# Substitutions in a minibinder against a Corynebacterium GNAT acetyltransferase

The target was a GNAT family N-acetyltransferase from Corynebacterium.

Target sequence: MTPMQVHQLYKLRVDVFVAEQNCPFNEIDDQDAHPDTRHILVFDGDTLAGCARVFPTEDGSRFGRFVVHPDFRGSGLGPEIVRTGVAYTERFDGDLIVEAQSGLVGYYEQFGLVAEGEEFLDTGVPHRKMRLAR

Starting minibinder sequence: MTFRIKKYLVRIVSLKDMTAELLVIMIVFQGLSVRAAAETLGLSEEEVRELVREYKRERGLPQ

Computed backbone of the complex, before any changes:
Amino acid sequence: MTPMQVHQLYKLRVDVFVAEQNCPFNEIDDQDAHPDTRHILVFDGDTLAGCARVFPTEDGSRFGRFVVHPDFRGSGLGPEIVRTGVAYTERFDGDLIVEAQSGLVGYYEQFGLVAEGEEFLDTGVPHRKMRLAR
Amino acid sequence: MTFRIKKYLVRIVSLKDMTAELLVIMIVFQGLSVRAAAETLGLSEEEVRELVREYKRERGLPQ
Repeated sequence: MTPMQVHQLYKLRVDVFVAEQNCPFNEIDDQDAHPDTRHILVFDGDTLAGCARVFPTEDGSRFGRFVVHPDFRGSGLGPEIVRTGVAYTERFDGDLIVEAQSGLVGYYEQFGLVAEGEEFLDTGVPHRKMRLAR
Repeated sequence: MTFRIKKYLVRIVSLKDMTAELLVIMIVFQGLSVRAAAETLGLSEEEVRELVREYKRERGLPQ
């Protein structure tokens, strides 16, 4: 695979998450390339309607990089992606951790996650650590 | 793994799987050779041919 092809893939991913979601995260990090990392990709035809990332940790697993394309919000897709990630990570021993934007804590509580610890900043955005005990 | 929820096609894939799909697309539409893709992916040519067949089947393309 050429360097240009890797660039095109990551550029498309960043354009969907950063430009459309207005989230100033570093959307490409080394966890993306880790052999145990899984990307949940949801398509409507050729359109990437939503995505998330899950991976195992020493103590359990993590869910993040959760994005719903603006044209697909309010369609019930968001909850389906979260439920898919929760279900997939049951294959790993231990708890599921989500570092949620503070405004989404109530959203994640619907799936059994419970906020813990202090609010913290990630790239200037307030977050709370959340846990689904299992 | 691949499955459907309502009208949506859901894929749970590694980054390596995404790279393989891009090379298969280049074989189908852009003339990349099976040999070149196999060398890039560390796969046999037959494994790459199977990926191409599977890609076409999933999208209803002629074999």

Nothing here rests on a binding measurement; every structure and every effect is a prediction.

## Lys7Ser/Ile12Met

In the starting binder, loop residue Lys7 formed a salt bridge with the target's Asp44, and Ile12, on the second strand, lay against target Arg38, Ile40 and Tyr88. Replacing them with serine and methionine was predicted to weaken binding, so the starting design remained the baseline. The variant could not be placed reliably on the target. A flexible methionine may have supported the strand less well than a β-branched isoleucine, but the two substitutions were not separated.

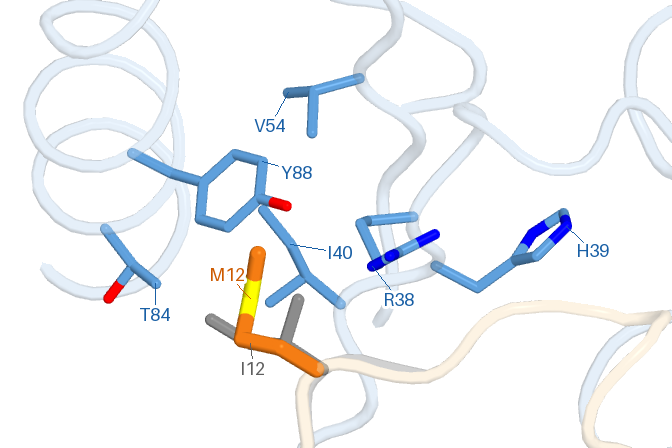
Ile12Met near target Arg38, Ile40 and Tyr88, with the old side chain gray, the new one orange and target residues blue. Dashes in these pictures mark polar contacts in a single prediction; a bond that most other predictions lack is treated as absent in the text.

## Leu9Glu/Ser14Glu

On the binder's second strand, Leu9 paired through its backbone with target Phe43, while Ser14 only grazed target Thr37, Arg38 and His39. Glutamate at both positions left predicted affinity essentially unchanged, and the pair was not kept. Glu9 preserved the backbone hydrogen bond, which needs no particular side chain. Glu14 gained a salt bridge to target Arg38, perhaps too exposed to water to be worth much.

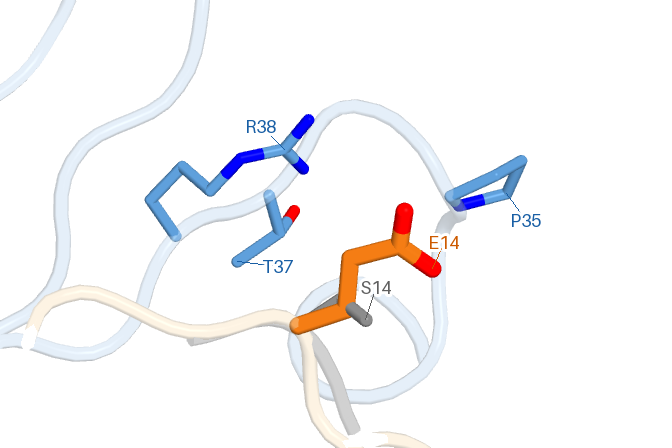
Ser14Glu beside target Pro35, Thr37 and Arg38.

## Leu22Val

Leu22, in the binder's first helix, had no persistent contact with the target. Valine here was expected to enhance affinity, and this variant became the baseline. Val22 rested against target Pro3, suggesting that the shorter side chain let the helix settle against the nonpolar proline ring.

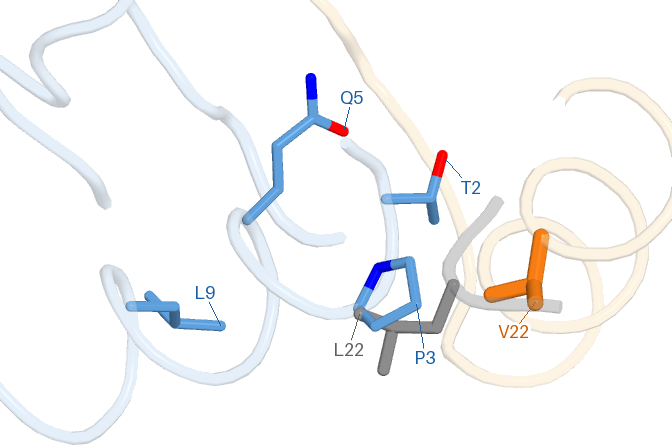
Leu22Val with target Thr2, Pro3 and Gln5.

## Arg11Gln/Leu15Val/Gln30Tyr

Binder strand residue Arg11 paired with the backbone of target Leu41 and touched Phe43. Leu15, in the following loop, met target Asp32 and Ala33, while Gln30 in the first helix had no regular partner. Together the three substitutions were predicted to improve binding, and all were carried forward.

Gln11 kept the arginine's contacts, and Val15 lay along target Ala33, His34 and Pro35. Tyr30 reached target Val6 and Tyr10 and hydrogen-bonded to His7, a site well suited to an aromatic ring with a polar tip. Binder Val13 and Lys16 also picked up target His39 and Pro35, respectively. The tyrosine was an attractive explanation, although this variant alone could not assign the credit.

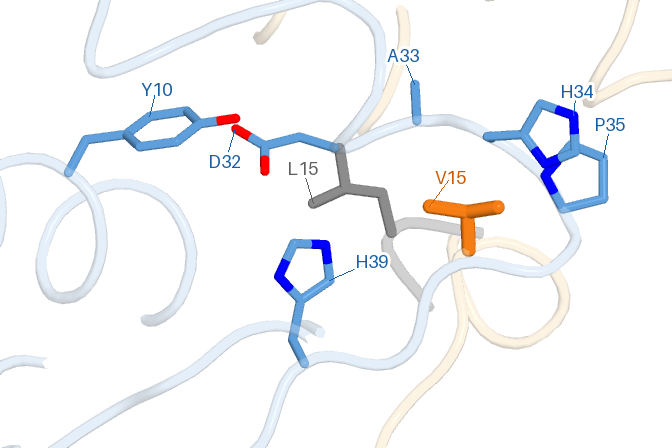
Leu15Val among target Asp32, Ala33, His34 and Pro35.

## Met1Ala/Tyr8Val/Gln11Phe

The binder's Met1 touched target Tyr88, and its Gln11 lay by target Leu41 and Phe43. Tyr8, on the second strand, nestled among target Val42, Asp44, Ala49, Phe72 and Leu77. A large loss of affinity was predicted for the triple substitution, which was dropped. No dependable binding arrangement emerged. Valine was probably too small to fill the tyrosine's largely hydrophobic site, though either other change could have contributed.

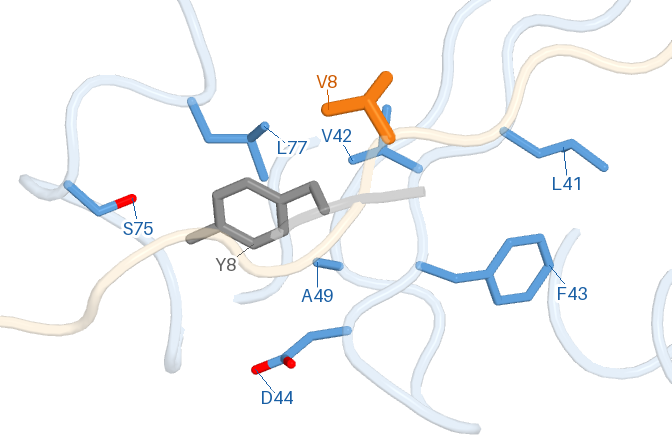
Tyr8Val, with the variant laid onto the earlier design's pose, near target Val42, Asp44, Ala49 and Leu77.

## Val22Ile/Met26Ile

Along the binder's first helix, Val22 contacted target Thr2 and Pro3, and Met26 contacted target Tyr10 and Asp32. Two isoleucines were predicted to impair binding severely, and the baseline stood. Ile22 retained only Pro3, while Ile26 kept Tyr10 and exchanged Asp32 for target Val6. Binder Ile25, Gln11 and Val15 each lost a contact as well. The altered side-chain shapes may have shifted how the helix sat.

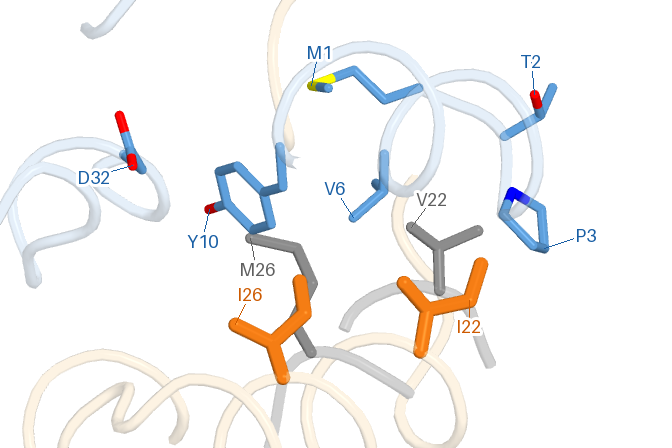
Val22Ile/Met26Ile facing target Thr2, Pro3, Val6, Tyr10 and Asp32.

## Leu23Val

Binder Leu23, also in the first helix, only brushed target Ala33. Shortening it to valine was expected to reduce affinity, so leucine stayed. Val23 made no lasting target contact. Its shorter reach and lower helix propensity were both plausible causes.

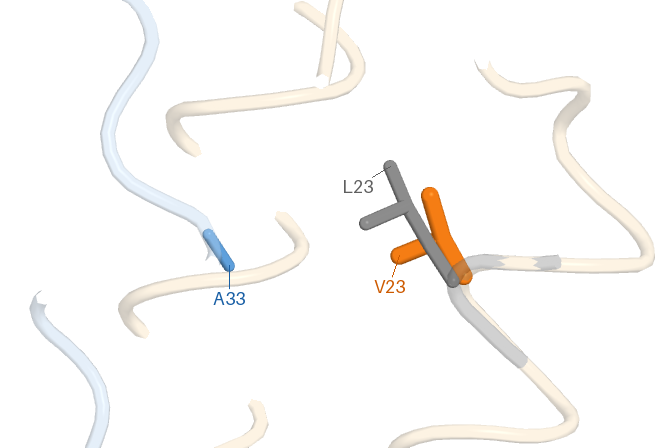
Leu23Val opposite target Ala33.

## Leu32Met/Thr40Tyr

Leu32, in the loop between the binder's helices, leaned on target Asp30 and Ala33. Thr40, in the second helix, hydrogen-bonded to the backbone of that same alanine. This variant was predicted to weaken binding greatly and was set aside. It gave no trustworthy complex to inspect. A bulky tyrosine seemed unlikely to reproduce threonine's short-range hydrogen bond, but the methionine may also have fitted poorly.

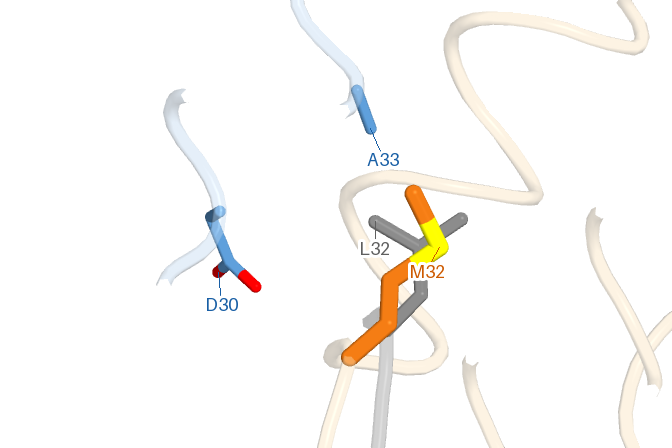
Leu32Met near target Asp30 and Ala33.

## Leu9Glu/Leu32Val

Binder Leu9 still paired with the backbone of target Phe43, and binder Leu32 still lay against target Asp30 and Ala33. Changing them to glutamate and valine was predicted to strengthen binding substantially, giving a new baseline.

Glu9 kept the strand pairing, while Val32 merely skimmed target Ile28, Asp29, Asp30 and Ala33. The gains appeared elsewhere: binder Lys16 made a backbone hydrogen bond with target Pro35, Leu23 closed onto target Ala33, and Tyr30 reached target Ile28. Binder Val13 and Ser14 gave up some packing. Since Leu9Glu had earlier belonged to a neutral pair, the smaller residue at 32 may have let its neighbors seat better, although it was never tested alone.

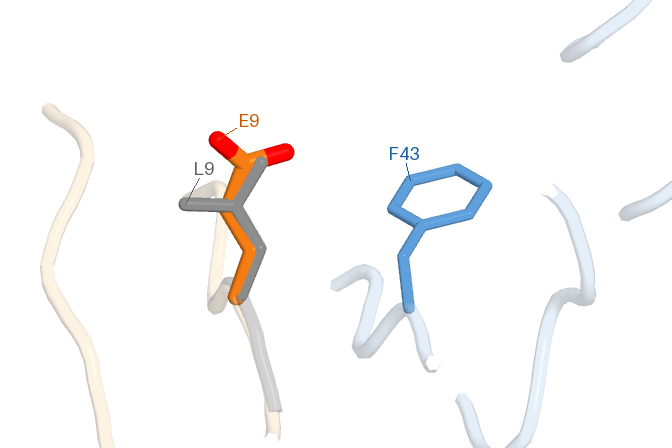
Leu9Glu alongside target Phe43.

## Tyr30Ser

The binder's Tyr30 now covered target Val6, Tyr10 and Ile28 and hydrogen-bonded to His7. Serine was expected to reduce affinity sharply, and tyrosine was retained. Ser30 still touched Tyr10 and Ile28 but lost Val6 and His7. Backbone bonds from binder Val15 and Lys16 to target Thr37 and Pro35 also disappeared. A hydroxyl alone was apparently insufficient without the ring to supply surface and reach.

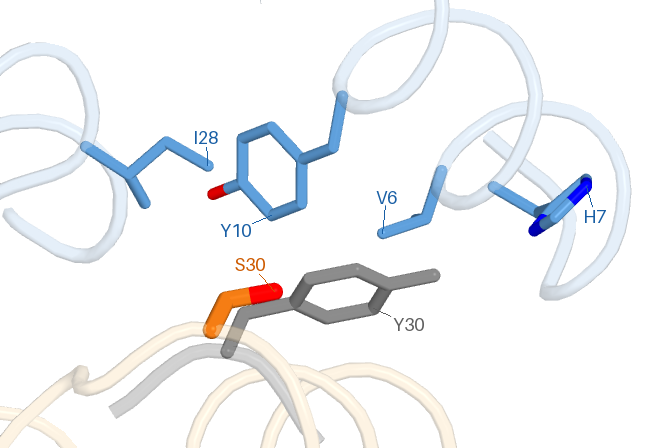
Tyr30Ser with target Val6, His7, Tyr10 and Ile28.

## Ser14Arg

At the end of the binder's second strand, Ser14 lightly touched target Thr37, Arg38 and Tyr88. Arginine made no appreciable difference to predicted binding and was not adopted. Arg14 lay against target Arg38, where added contact may have offset repulsion between like charges. With glutamate also tolerated earlier, this position seemed fairly indifferent to charge.

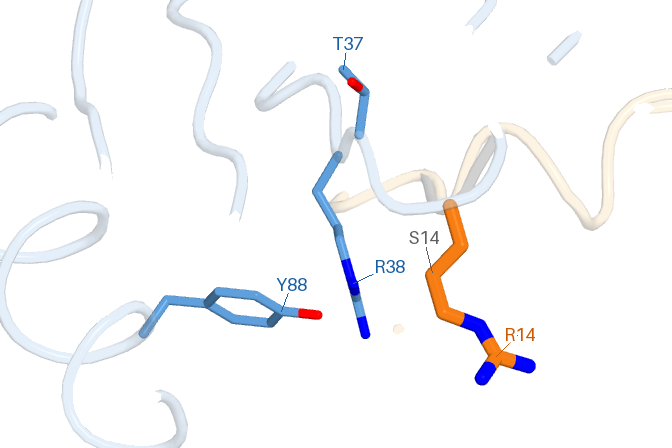
Ser14Arg near target Thr37, Arg38 and Tyr88.

## Phe3Leu

Phe3, on the binder's first strand, made only glancing contact with target Thr84. Leucine was predicted to impair binding markedly, leaving the baseline unchanged. Leu3 had no stable target partner, and the distant backbone bonds to target Thr37 and Pro35 were lost, although binder Lys6 gained a hydrogen bond to target Ser75. The local contacts did not explain so large an effect; the phenylalanine may have supported the binder's own fold.

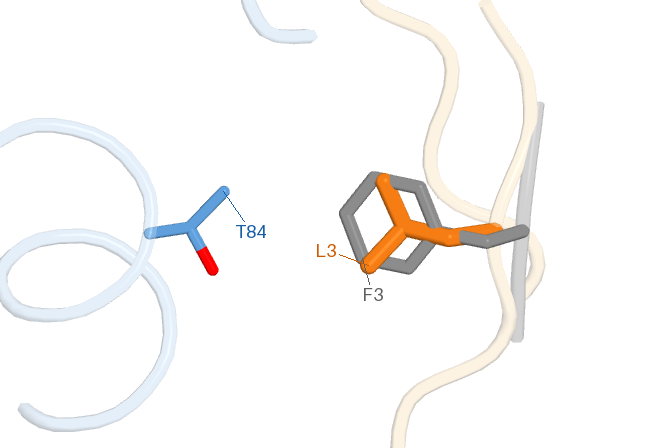
Phe3Leu beside target Thr84.

## Thr40Leu

Binder Thr40 hydrogen-bonded to the backbone of target Ala33 and sat against Pro35. With leucine, binding was predicted to weaken considerably, so threonine stayed. Leu40 kept the proline contact but had no hydroxyl for the hydrogen bond. Binder Val15 also let go of target Thr37, and Tyr8 lost its bond to target Ser75. The threonine probably helped fix the second helix against this part of the target.

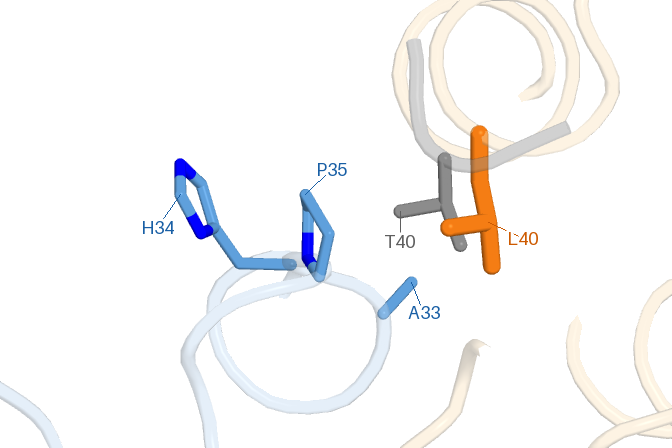
Thr40Leu next to target Ala33, His34 and Pro35.

## Val13Met/Ile25Thr

Val13, on the binder's second strand, touched the target's Met1 and paired with its His39 backbone, while Ile25 in the first helix covered target Pro3. The double substitution was expected to reduce affinity greatly and was discarded. Met13 preserved both interactions, but Thr25 scarcely reached Pro3, and binder Tyr8 lost its bond to target Ser75. Poorer hydrophobic cover of the proline was a reasonable explanation, though methionine could also have unsettled the strand.

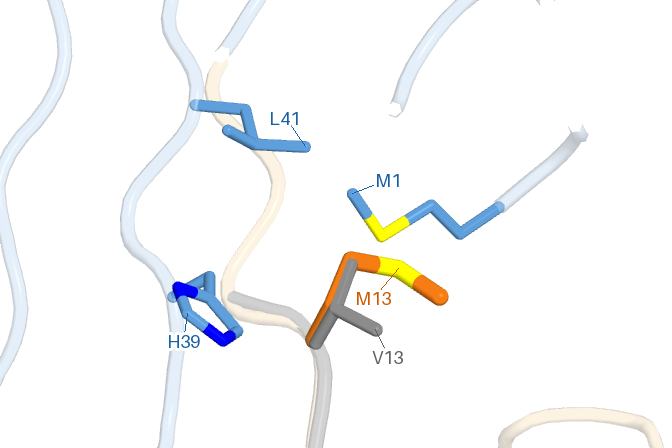
Val13Met with target Met1, His39 and Leu41.

## Lys16Phe/Thr40Val

Binder Lys16 and Thr40 both flanked target Pro35, the lysine bonding to it backbone to backbone and the threonine bonding to target Ala33. Phenylalanine and valine were predicted to impair binding heavily, and neither was kept. Both still touched the proline, but both hydrogen bonds were gone, as was the pairing of binder Val15 with target Thr37. Valine is nearly threonine's shape, so the result again suggested a need for the hydroxyl, with Phe16's share unresolved.

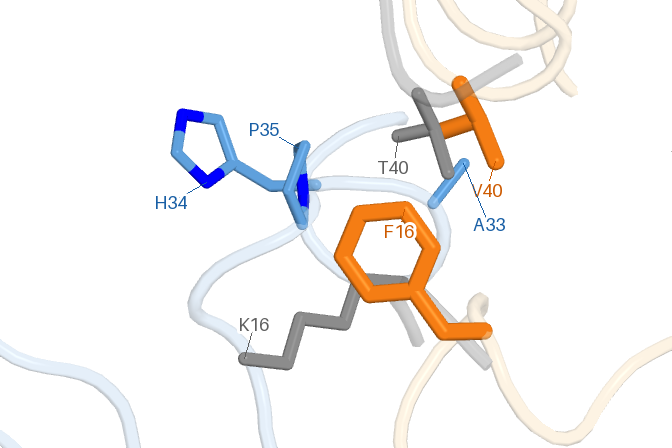
Lys16Phe/Thr40Val around target Ala33, His34 and Pro35.

## Tyr8Asn/Lys16Asp

Binder Tyr8 occupied the site formed by target Val42, Asp44, Ala49, Phe72 and Leu77 and hydrogen-bonded to Ser75, while binder Lys16 held target Pro35. Predicted binding weakened steeply with asparagine and aspartate, and the baseline was retained. Asn8 made no sustained contact, Asp16 hardly met Pro35, and binder Met1 and Lys7 lost their target partners. Binder Phe3 now touched target Phe72 and Ser75, suggesting that the strands had shifted once the tyrosine ring was gone, although the aspartate may have contributed.

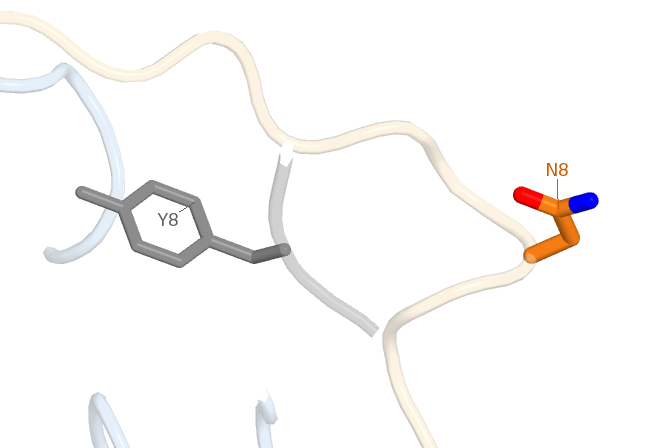
Tyr8Asn, with the old binder laid onto the new pose and no target residue close enough to be drawn.

## Lys7Glu

Binder loop residue Lys7 formed a salt bridge with target Asp44. Reversing its charge was expected to leave affinity about the same, and lysine remained. Glu7 lost the bridge and only brushed target Phe43 and Asp44. The ion pair therefore seemed dispensable, which cast suspicion on Ile12Met in the first variant without proving it responsible.

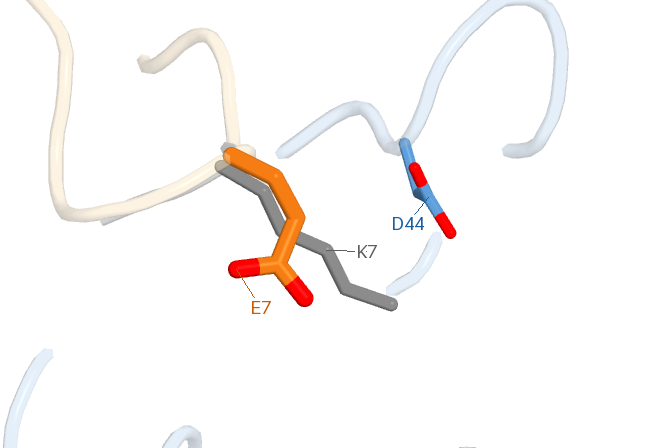
Lys7Glu beside target Asp44.

## The resulting design: Leu9Glu/Arg11Gln/Leu15Val/Leu22Val/Gln30Tyr/Leu32Val

The best design was the baseline established by Leu9Glu/Leu32Val. Its six substitutions were together predicted to improve binding greatly over the start, and its interface was modelled with confidence.

Final sequence: MTFRIKKYEVQIVSVKDMTAEVLVIMIVFYGVSVRAAAETLGLSEEEVRELVREYKRERGLPQ

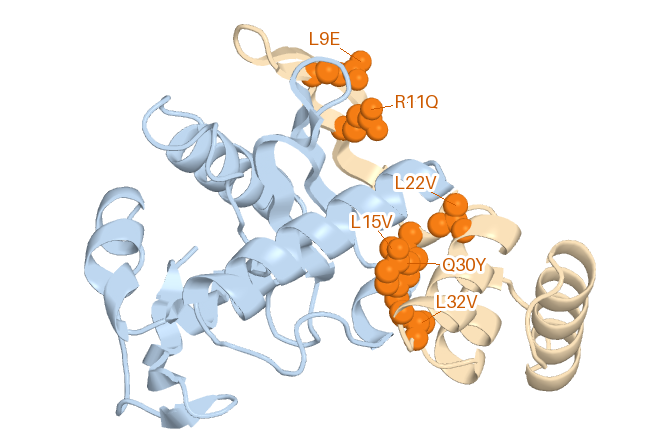
The final complex, with the target pale blue, the binder pale orange and side chains that differ from the start as orange spheres.

## What this target wanted from a binder

The predictions favored a binder strand that extended the target's sheet, with binder residues 9, 11 and 13 pairing with target Phe43, Leu41 and His39. Binder loop residues 15 and 16 continued the backbone bonding to target Thr37 and Pro35. Two binder tyrosines appeared to serve as anchors, each combining ring packing with a hydrogen bond: Tyr8 by target Val42, Phe72, Ser75 and Leu77, and Tyr30 by target Val6, His7, Tyr10 and Ile28.

Elsewhere on the binder, the models preferred threonine at 40 for its bond to target Ala33, phenylalanine at 3, leucine at 23 and a compact valine at 22. Valines at 15 and 32, Ile25 over target Pro3 and Met26 against target Tyr10 were also favored, though only on evidence from combined substitutions.

Changing charge at binder positions 7 and 14 offered little predicted benefit. The predictions argued against shrinking the aromatic residues, removing the hydroxyl at 40, or assuming that a residue with little target contact was free to change.